# Designing a minibinder for a bacterial zinc ribbon protein

The site on this putative bacterial zinc ribbon domain-containing protein mixes cysteine-bearing loops with helices that carry both greasy and charged side chains. An 80-residue binder has to cover nonpolar surface while accommodating the charges beside it. All structures and binding outcomes here come from computation, not experiment.

Target: MNCESCAIPMPKPEDHGAGDITNKYCKFCAPDGNLRNREEVRQGWIKALMRWEKISIQEAEKKVDEAMPKMPAWRDS

Starting binder: MFENLSLDELAIKLVKALKERKEDEIEEILEVAEKKSEKVYEKFKHLASFASQFAGTNFVKLPGFFPLLDDIKDEVDEEQ

Co-folded model of the target and the binder:
């Protein structure tokens, strides 16, 4: 099973939100078992991308905004 | 040699090796990480599993790449 918010594989119960193997969202996107707010998730991904890619906030926002709607959790948001 | 690298440096090398699909290099990096930190090793394996599952695509553009790397960085910083 892969997270419907971010696509990571969730082979272990602990990879799922709240450790619940029936949860379709991972521990990063749903740490208490409920999917985080869209803007909160978006800001976290922007910061992470800038941390690793050493790119401007404008470029990071563009990449996240292109990738995020492709995920099942976010395609209608 | 990978055994002389910090966990931060190993993480950078791992991402590069995964992008280039250098299987022998990936295995060596994982072996070295396991000797240095079991917690970091588990997170490296999670990233490698993600990359392997999406080998036909550019996995670094998938959103899951970023939380996995942040998780690795957080664990590495905690170990130091």
């Amino acid at each position: 099973m892969n997270c419907e918010s971010c696509a990571i594989p969730m082979p272990k119960p602990e990879d799922h939100g709240a450790g619940d193997i029936t949860n379709k969202y991972c521990k990063f996107c749903a740490p208490d078992g409920n999917l985080r707010n869209r803007e909160e998730v978006r800001q976290g991904w922007i910061k992470a991308l800038m941390r690793w890619e050493k790119i401007s906030i404008q470029e990071a926002e563009k990449k996240v905004d292109e990738a995020m709607p492709k995920m099942p959790a976010w395609r209608d948001s | 040699m990978f055994e002389n690298l910090s966990l931060d440096e190993l993480a950078i090398k791992l991402v590069k090796a995964l992008k280039e699909r250098k299987e022998d290099e990936i295995e060596e990096i994982l072996e070295v990480a396991e000797k240095k930190s079991e917690k970091v090793y588990e997170k490296f394996k999670h990233l490698a599993s993600f990359a392997s599952q999406f080998a036909g695509t550019n996995f670094v553009k998938l959103p899951g790449f970023f939380p996995l790397l942040d998780d690795i960085k957080d664990e590495v910083d905690e170990e130091q």

Each mutant is built on, and compared with, the parent sequence, the best design so far. Replacements are always in the binder.

## 1. Lys45Ala + Lys73Glu

Lys45 has no steady target contact, while Lys73 lies against target Arg51. The takeaway: predicted binding deteriorates sharply. No reliable complex emerges, so the loss goes unexplained.

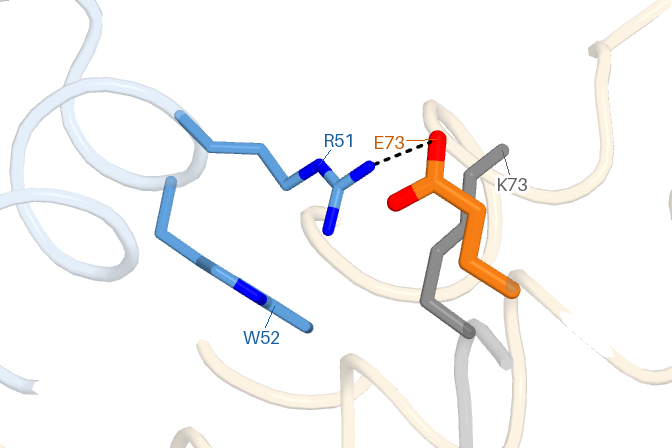
Lys73Glu near target Arg51 and Trp52, with the old side chain gray, the new one orange and target residues blue. These views use one predicted model apiece and draw its polar contacts as dashes; the discussion ignores those that don't recur across predictions.

## 2. Phe54Trp + Leu69Ser

Phe54 rests on target Ala7, and Leu69 on target Trp52. A quick pass suggests these replacements badly hurt predicted binding. The pose is uncertain, but serine plausibly offers the tryptophan too little nonpolar surface.

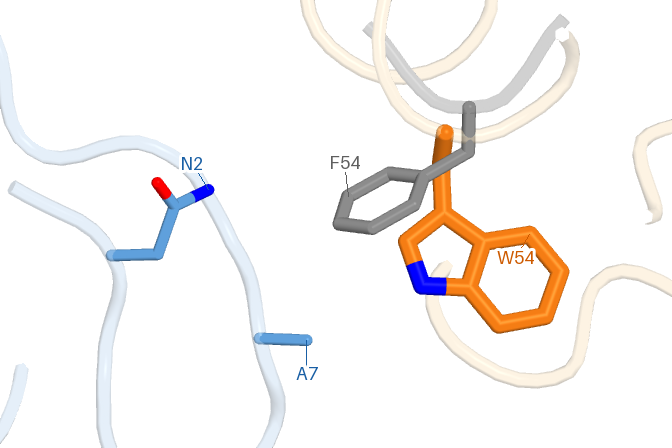
Phe54Trp, laid onto the parent's pose, near target Asn2 and Ala7.

## 3. Gly64Leu + Leu68Ile

Gly64 forms a backbone-to-backbone hydrogen bond with target Cys6, and Leu68 touches target Ile8. If you make these replacements, predicted binding goes far down. The mutant cannot be placed confidently; such a close backbone approach may leave no room for a side chain at 64.

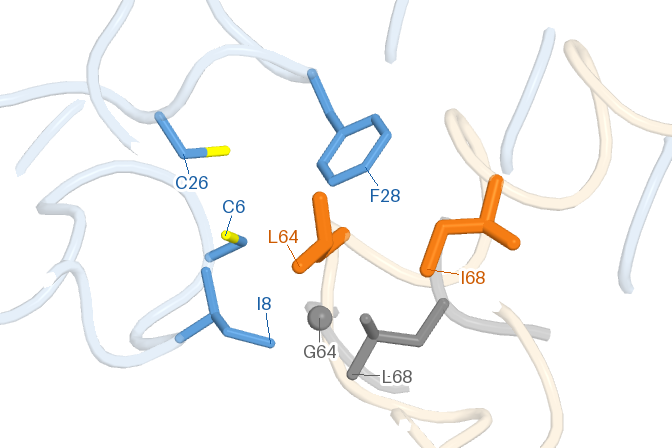
Gly64Leu + Leu68Ile near target Cys6, Ile8 and Phe28.

## 4. Pro63Asn + Phe66Ser

Pro63 nestles among target Cys6, Trp45, Ala67 and Met71, while Phe66 meets target Leu49. These replacements yield a much looser predicted binder. No dependable pose remains, perhaps because both put polar groups against a greasy surface.

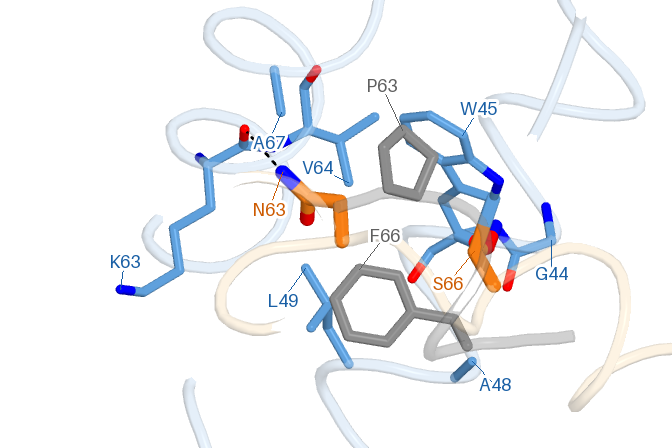
Pro63Asn + Phe66Ser near target Trp45, Leu49 and Ala67.

## 5. Lys45Ala + Asp70Glu + Lys73Tyr

Lys45 lacks a steady partner. Asp70 touches target Ala48 and salt-bridges target Arg51, which Lys73 also contacts. Here, modelled binding deteriorates. Without a trustworthy pose, the cause is unclear.

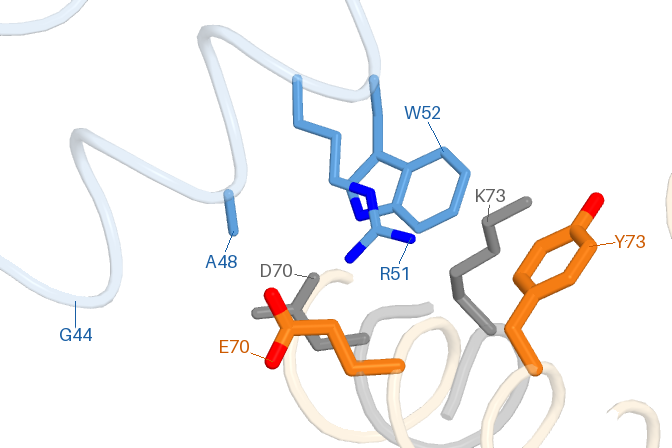
Asp70Glu + Lys73Tyr near target Ala48, Arg51 and Trp52.

## 6. Pro63Leu + Asp70Asn + Lys73Ala

Pro63 occupies the patch around target Trp45, while Asp70 and Lys73 meet target Arg51. At a glance, the combination seems to hurt predicted binding. Placement is again unreliable. Leucine may fit proline's niche poorly, and asparagine cannot form a salt bridge.

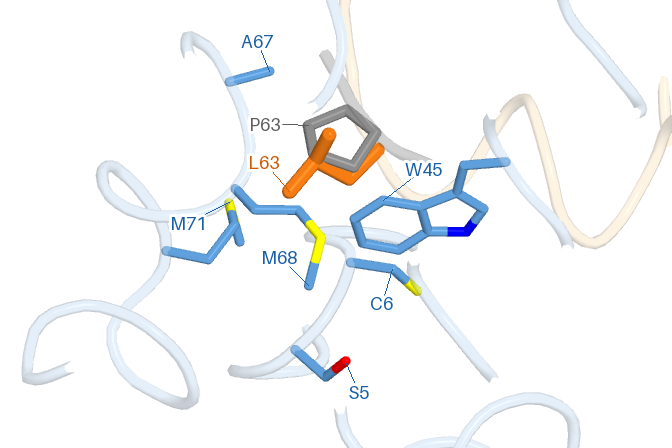
Pro63Leu near target Cys6, Trp45, Ala67 and Met71.

## 7. Val60Thr + Pro67Val + Asp70Glu

Loop residue Val60 has no steady contact, Pro67 touches target Phe28, and Asp70 meets target Ala48 and Arg51. Make these replacements and predicted binding rises greatly. This mutant becomes the parent sequence.

Val67, in helix 4, reaches target Cys6, Ile8, Phe28 and Trp45, while Thr60 only grazes target Glu53. Glu70 keeps aspartate's partners and hydrogen-bonds to target Trp52, although binder Asp74 and Asp77 lose their bridges to target Arg51. Broader nonpolar packing at 67 is a plausible cause, especially as Asp70Glu also appeared in mutant 5, but no replacement is isolated.

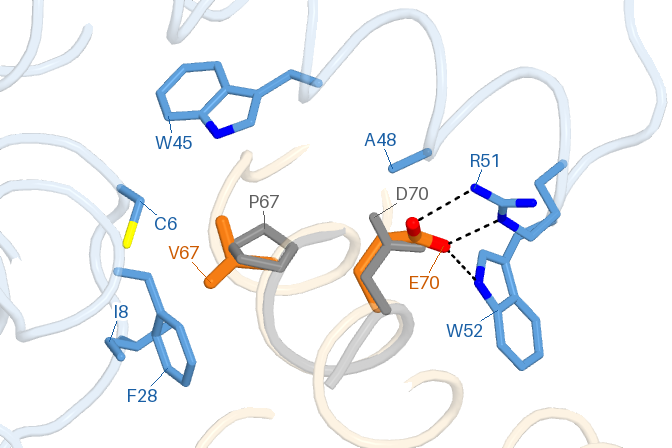
Asp70Glu + Pro67Val near target Cys6, Ile8, Phe28, Trp45, Arg51 and Trp52.

## 8. Leu69Phe + Glu70Gln + Asp71Pro

Leu69 touches target Trp52, Glu70 engages target Ala48, Arg51 and Trp52, and Asp71 lies on target Phe28. The combination yields a far looser binder in the model.

Phe69 contacts target Arg51 and Trp52, Gln70 only target Gly44, and Pro71 target Lys47 and Arg51. Binder His46 and Phe50 leave target Pro9. The lost salt bridge at 70, or proline distorting helix 4, could be responsible.

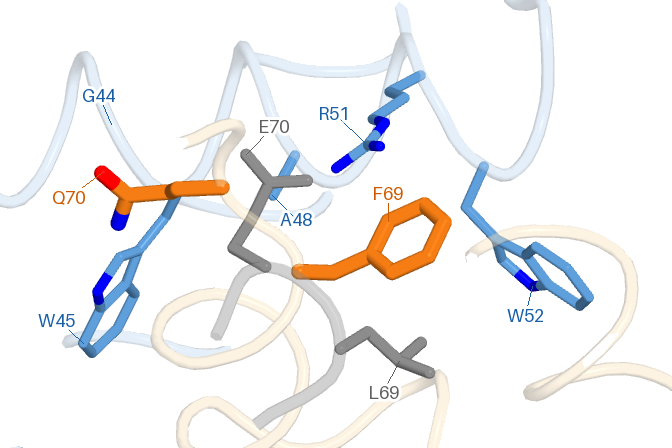
Glu70Gln + Leu69Phe near target Gly44, Arg51 and Trp52.

## 9. Ile12Phe + Val15Leu

In helix 1, Ile12 has no steady contact and Val15 just brushes target Trp52. The upshot: predicted binding improves, and both replacements carry forward.

Phe12 packs against target Trp52 and Lys54, and Leu15 and binder Ala11 also settle on that tryptophan. The larger side chains probably bridge a gap and bury more of its ring.

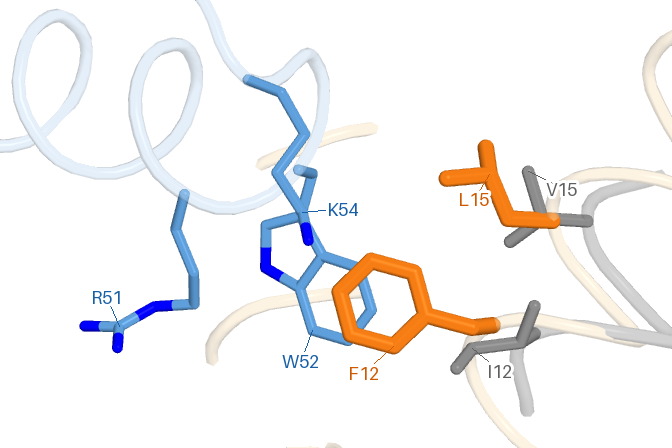
Ile12Phe + Val15Leu near target Trp52 and Lys54.

## 10. Phe12Ile + Lys61Arg + Leu62Val

Phe12 covers target Trp52 and Lys54, while loop residues Lys61 and Leu62 skim target Ala67 and Met71, respectively. On a quick pass, predicted binding suffers badly.

Ile12 loses steady contact, the loop contacts stay marginal, and binder Phe50 leaves target Ala7 and Ile8. Isoleucine's shorter reach likely contributes.

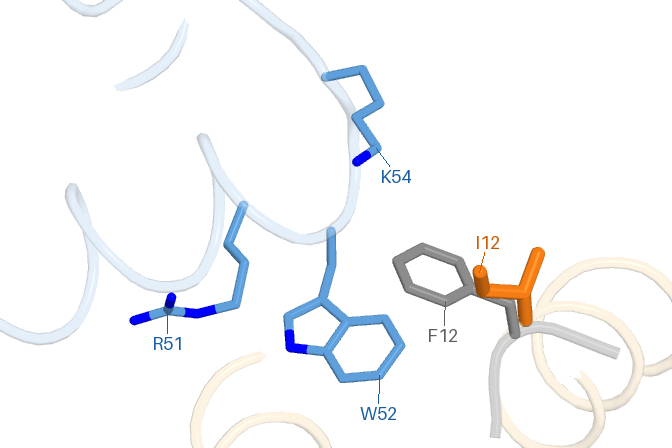
Phe12Ile near target Trp52 and Lys54.

## 11. Ser49Glu + Leu68Val

Ser49 grazes target Pro9, and Leu68 rests on target Ile8. With these replacements, expected binding drops steeply.

Glu49 brushes target Pro11, Val68 still meets target Ile8, and binder His46 moves from target Pro9 to Ile8. These small shifts do not explain the drop.

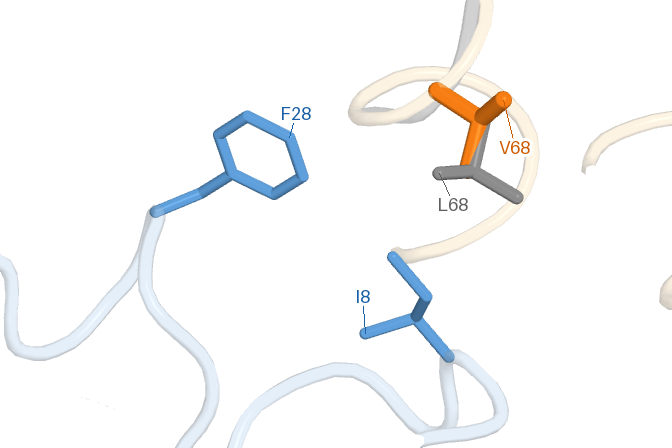
Leu68Val near target Ile8 and Phe28.

## 12. Asp8Glu + Lys13Glu + Lys73Glu

Asp8 and Lys13 have no steady partners, and Lys73 puts its positive charge beside target Arg51. These replacements yield a tighter predicted binder, which becomes the parent sequence.

Glu8 and Glu73 both salt-bridge target Arg51 and touch target Trp52, while Glu13 makes no steady contact. Longer reach at 8 and attraction replacing repulsion at 73 probably help. Lys73Glu also appeared in mutant 1, so its effect may depend on the surrounding sequence.

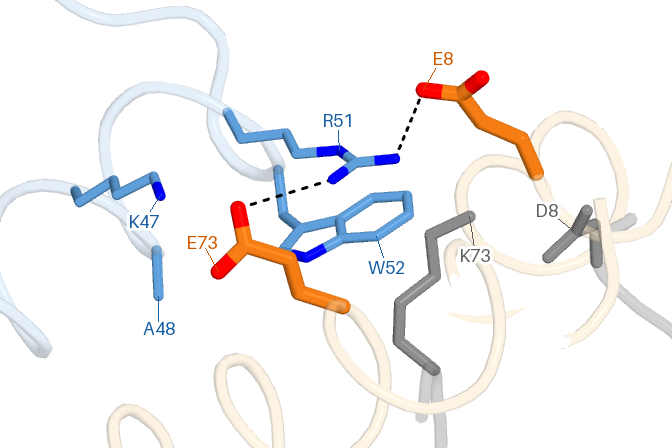
Lys73Glu + Asp8Glu near target Arg51 and Trp52.

## 13. Glu8Lys + Phe12Leu

Glu8 pairs with target Arg51 and touches target Trp52; Phe12 covers target Trp52 and Lys54. The takeaway: computed binding deteriorates greatly.

Leu12 keeps both partners, but Lys8 leaves the tryptophan and confronts the arginine with like charge. Repulsion is the likelier cause, though losing the aromatic ring may matter too.

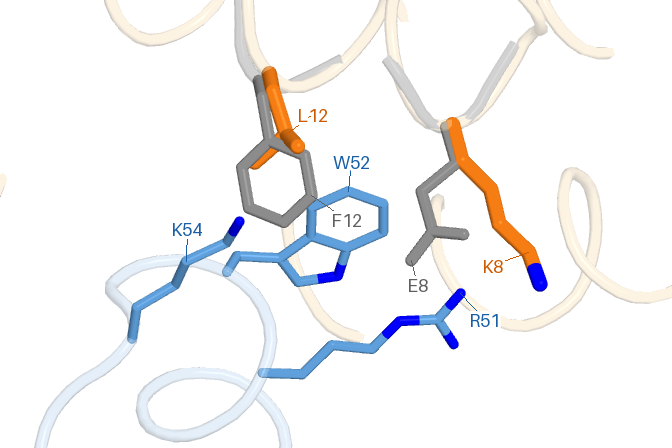
Phe12Leu + Glu8Lys near target Arg51, Trp52 and Lys54.

## 14. Phe12Tyr + Pro63His

Phe12 meets target Trp52 and Lys54, and Pro63 meets target Cys6, Trp45, Ala67 and Met71. In brief, the pair seems to hurt predicted binding severely.

The pose shifts: Tyr12 retains only target Trp52, and His63 only target Cys6 and Trp45. Every mutant replacing Pro63 fares worse, always alongside other replacements, which suggests this niche prefers proline's compact ring.

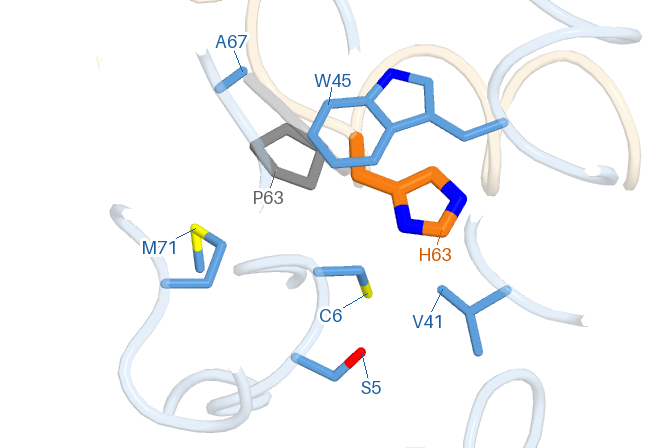
Pro63His near target Cys6, Trp45, Ala67 and Met71.

## 15. Ala11Thr + Phe66Gln + Leu68Lys

Ala11 touches target Trp52. Phe66 now spans target Trp45, Leu49, Val64 and Ala67, and Leu68 target Ile8 and Phe28. If you make these replacements, predicted binding plunges. No credible pose results, possibly because burying polar or charged groups at these nonpolar contacts is costly.

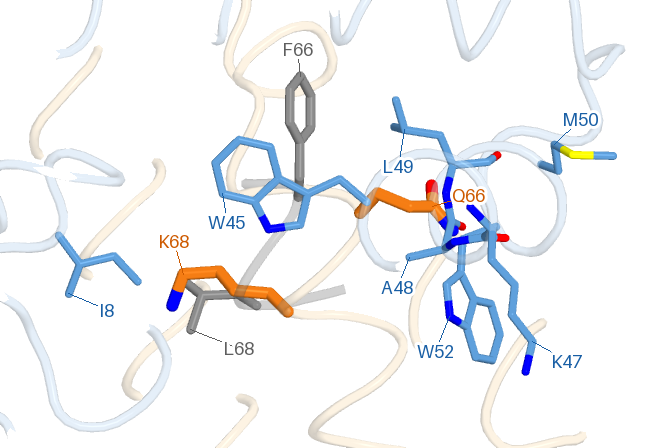
Phe66Gln + Leu68Lys, laid onto the parent's pose, near target Ile8, Trp45 and Leu49.

## 16. Leu15Lys + Phe54Leu + Leu68Met

Leu15 rests on target Trp52, Phe54 on target Pro9, and Leu68 on target Ile8 and Phe28. The combination yields a much looser modelled binder.

Lys15 keeps the tryptophan contact, hydrogen-bonds to its backbone and salt-bridges target Glu53. However, Leu54 loses steady contact, Met68 leaves target Phe28, and binder Phe50 and Val67 leave target Ile8. The lost packing apparently outweighs the polar gains.

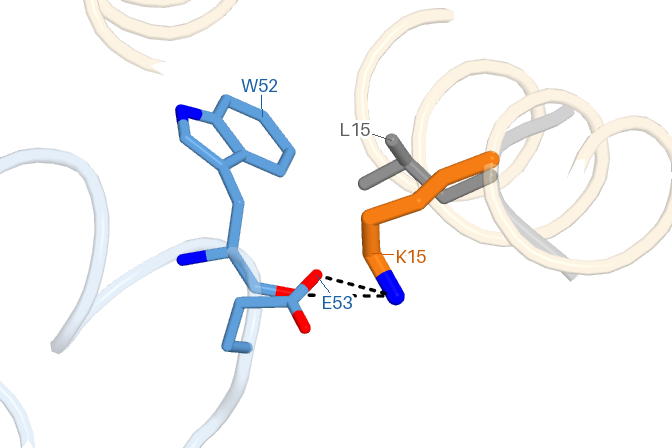
Leu15Lys near target Trp52 and Glu53.

## 17. Phe66Val + Leu68Ile

Phe66 covers target Trp45, Leu49, Val64 and Ala67, while Leu68 touches target Ile8 and Phe28. The takeaway: predicted binding holds about steady, and the parent sequence stays.

Val66 contacts target Trp45, Ala48 and Leu49, and Ile68 keeps target Ile8. Both remain nonpolar, which may explain the tolerance. This also points to Gly64Leu as the likelier problem in mutant 3, although the parent differed.

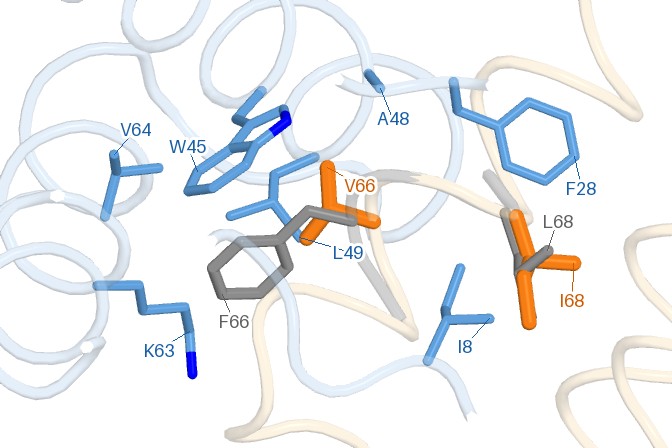
Phe66Val + Leu68Ile near target Ile8, Phe28, Trp45 and Leu49.

## What the predictions favor

The best design is mutant 12, which accumulates the replacements of mutants 7, 9 and 12. It has a confidently modelled interface and is predicted to bind far better than the starting binder.

Final binder: MFENLSLEELAFELLKALKERKEDEIEEILEVAEKKSEKVYEKFKHLASFASQFAGTNFTKLPGFFVLLEDIEDEVDEEQ

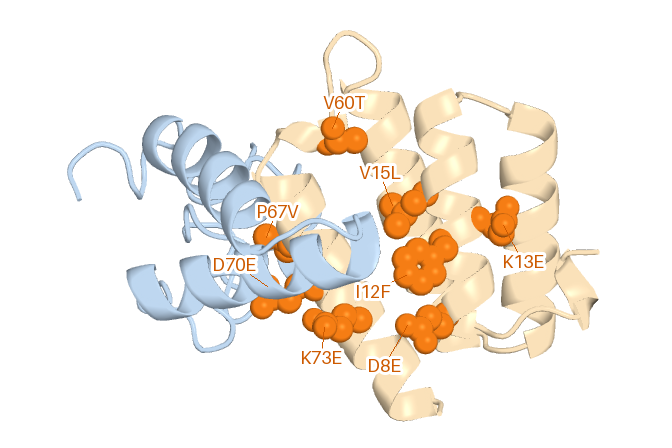
The final complex, with the target pale blue, the binder pale orange and side chains that differ from the start as orange spheres.

The predictions favor a nonpolar core on binder helix 4: proline at 63, glycine at 64 for the backbone approach to target Cys6, and valine at 67. Positions 66 and 68 accept some variation in hydrophobic shape, and Phe50 and Phe54 of helix 3 cover target Ile8 and Pro9.

Target Trp52 is best enclosed by binder Phe12, Leu15 and Leu69, while target Arg51 suits glutamates at binder positions 8 and 73. Most of these preferences are inferred from combined replacements. They argue against positive charge near target Arg51, polar groups in the core, bulk at binder positions 63 and 64, and trading nonpolar packing for a peripheral salt bridge.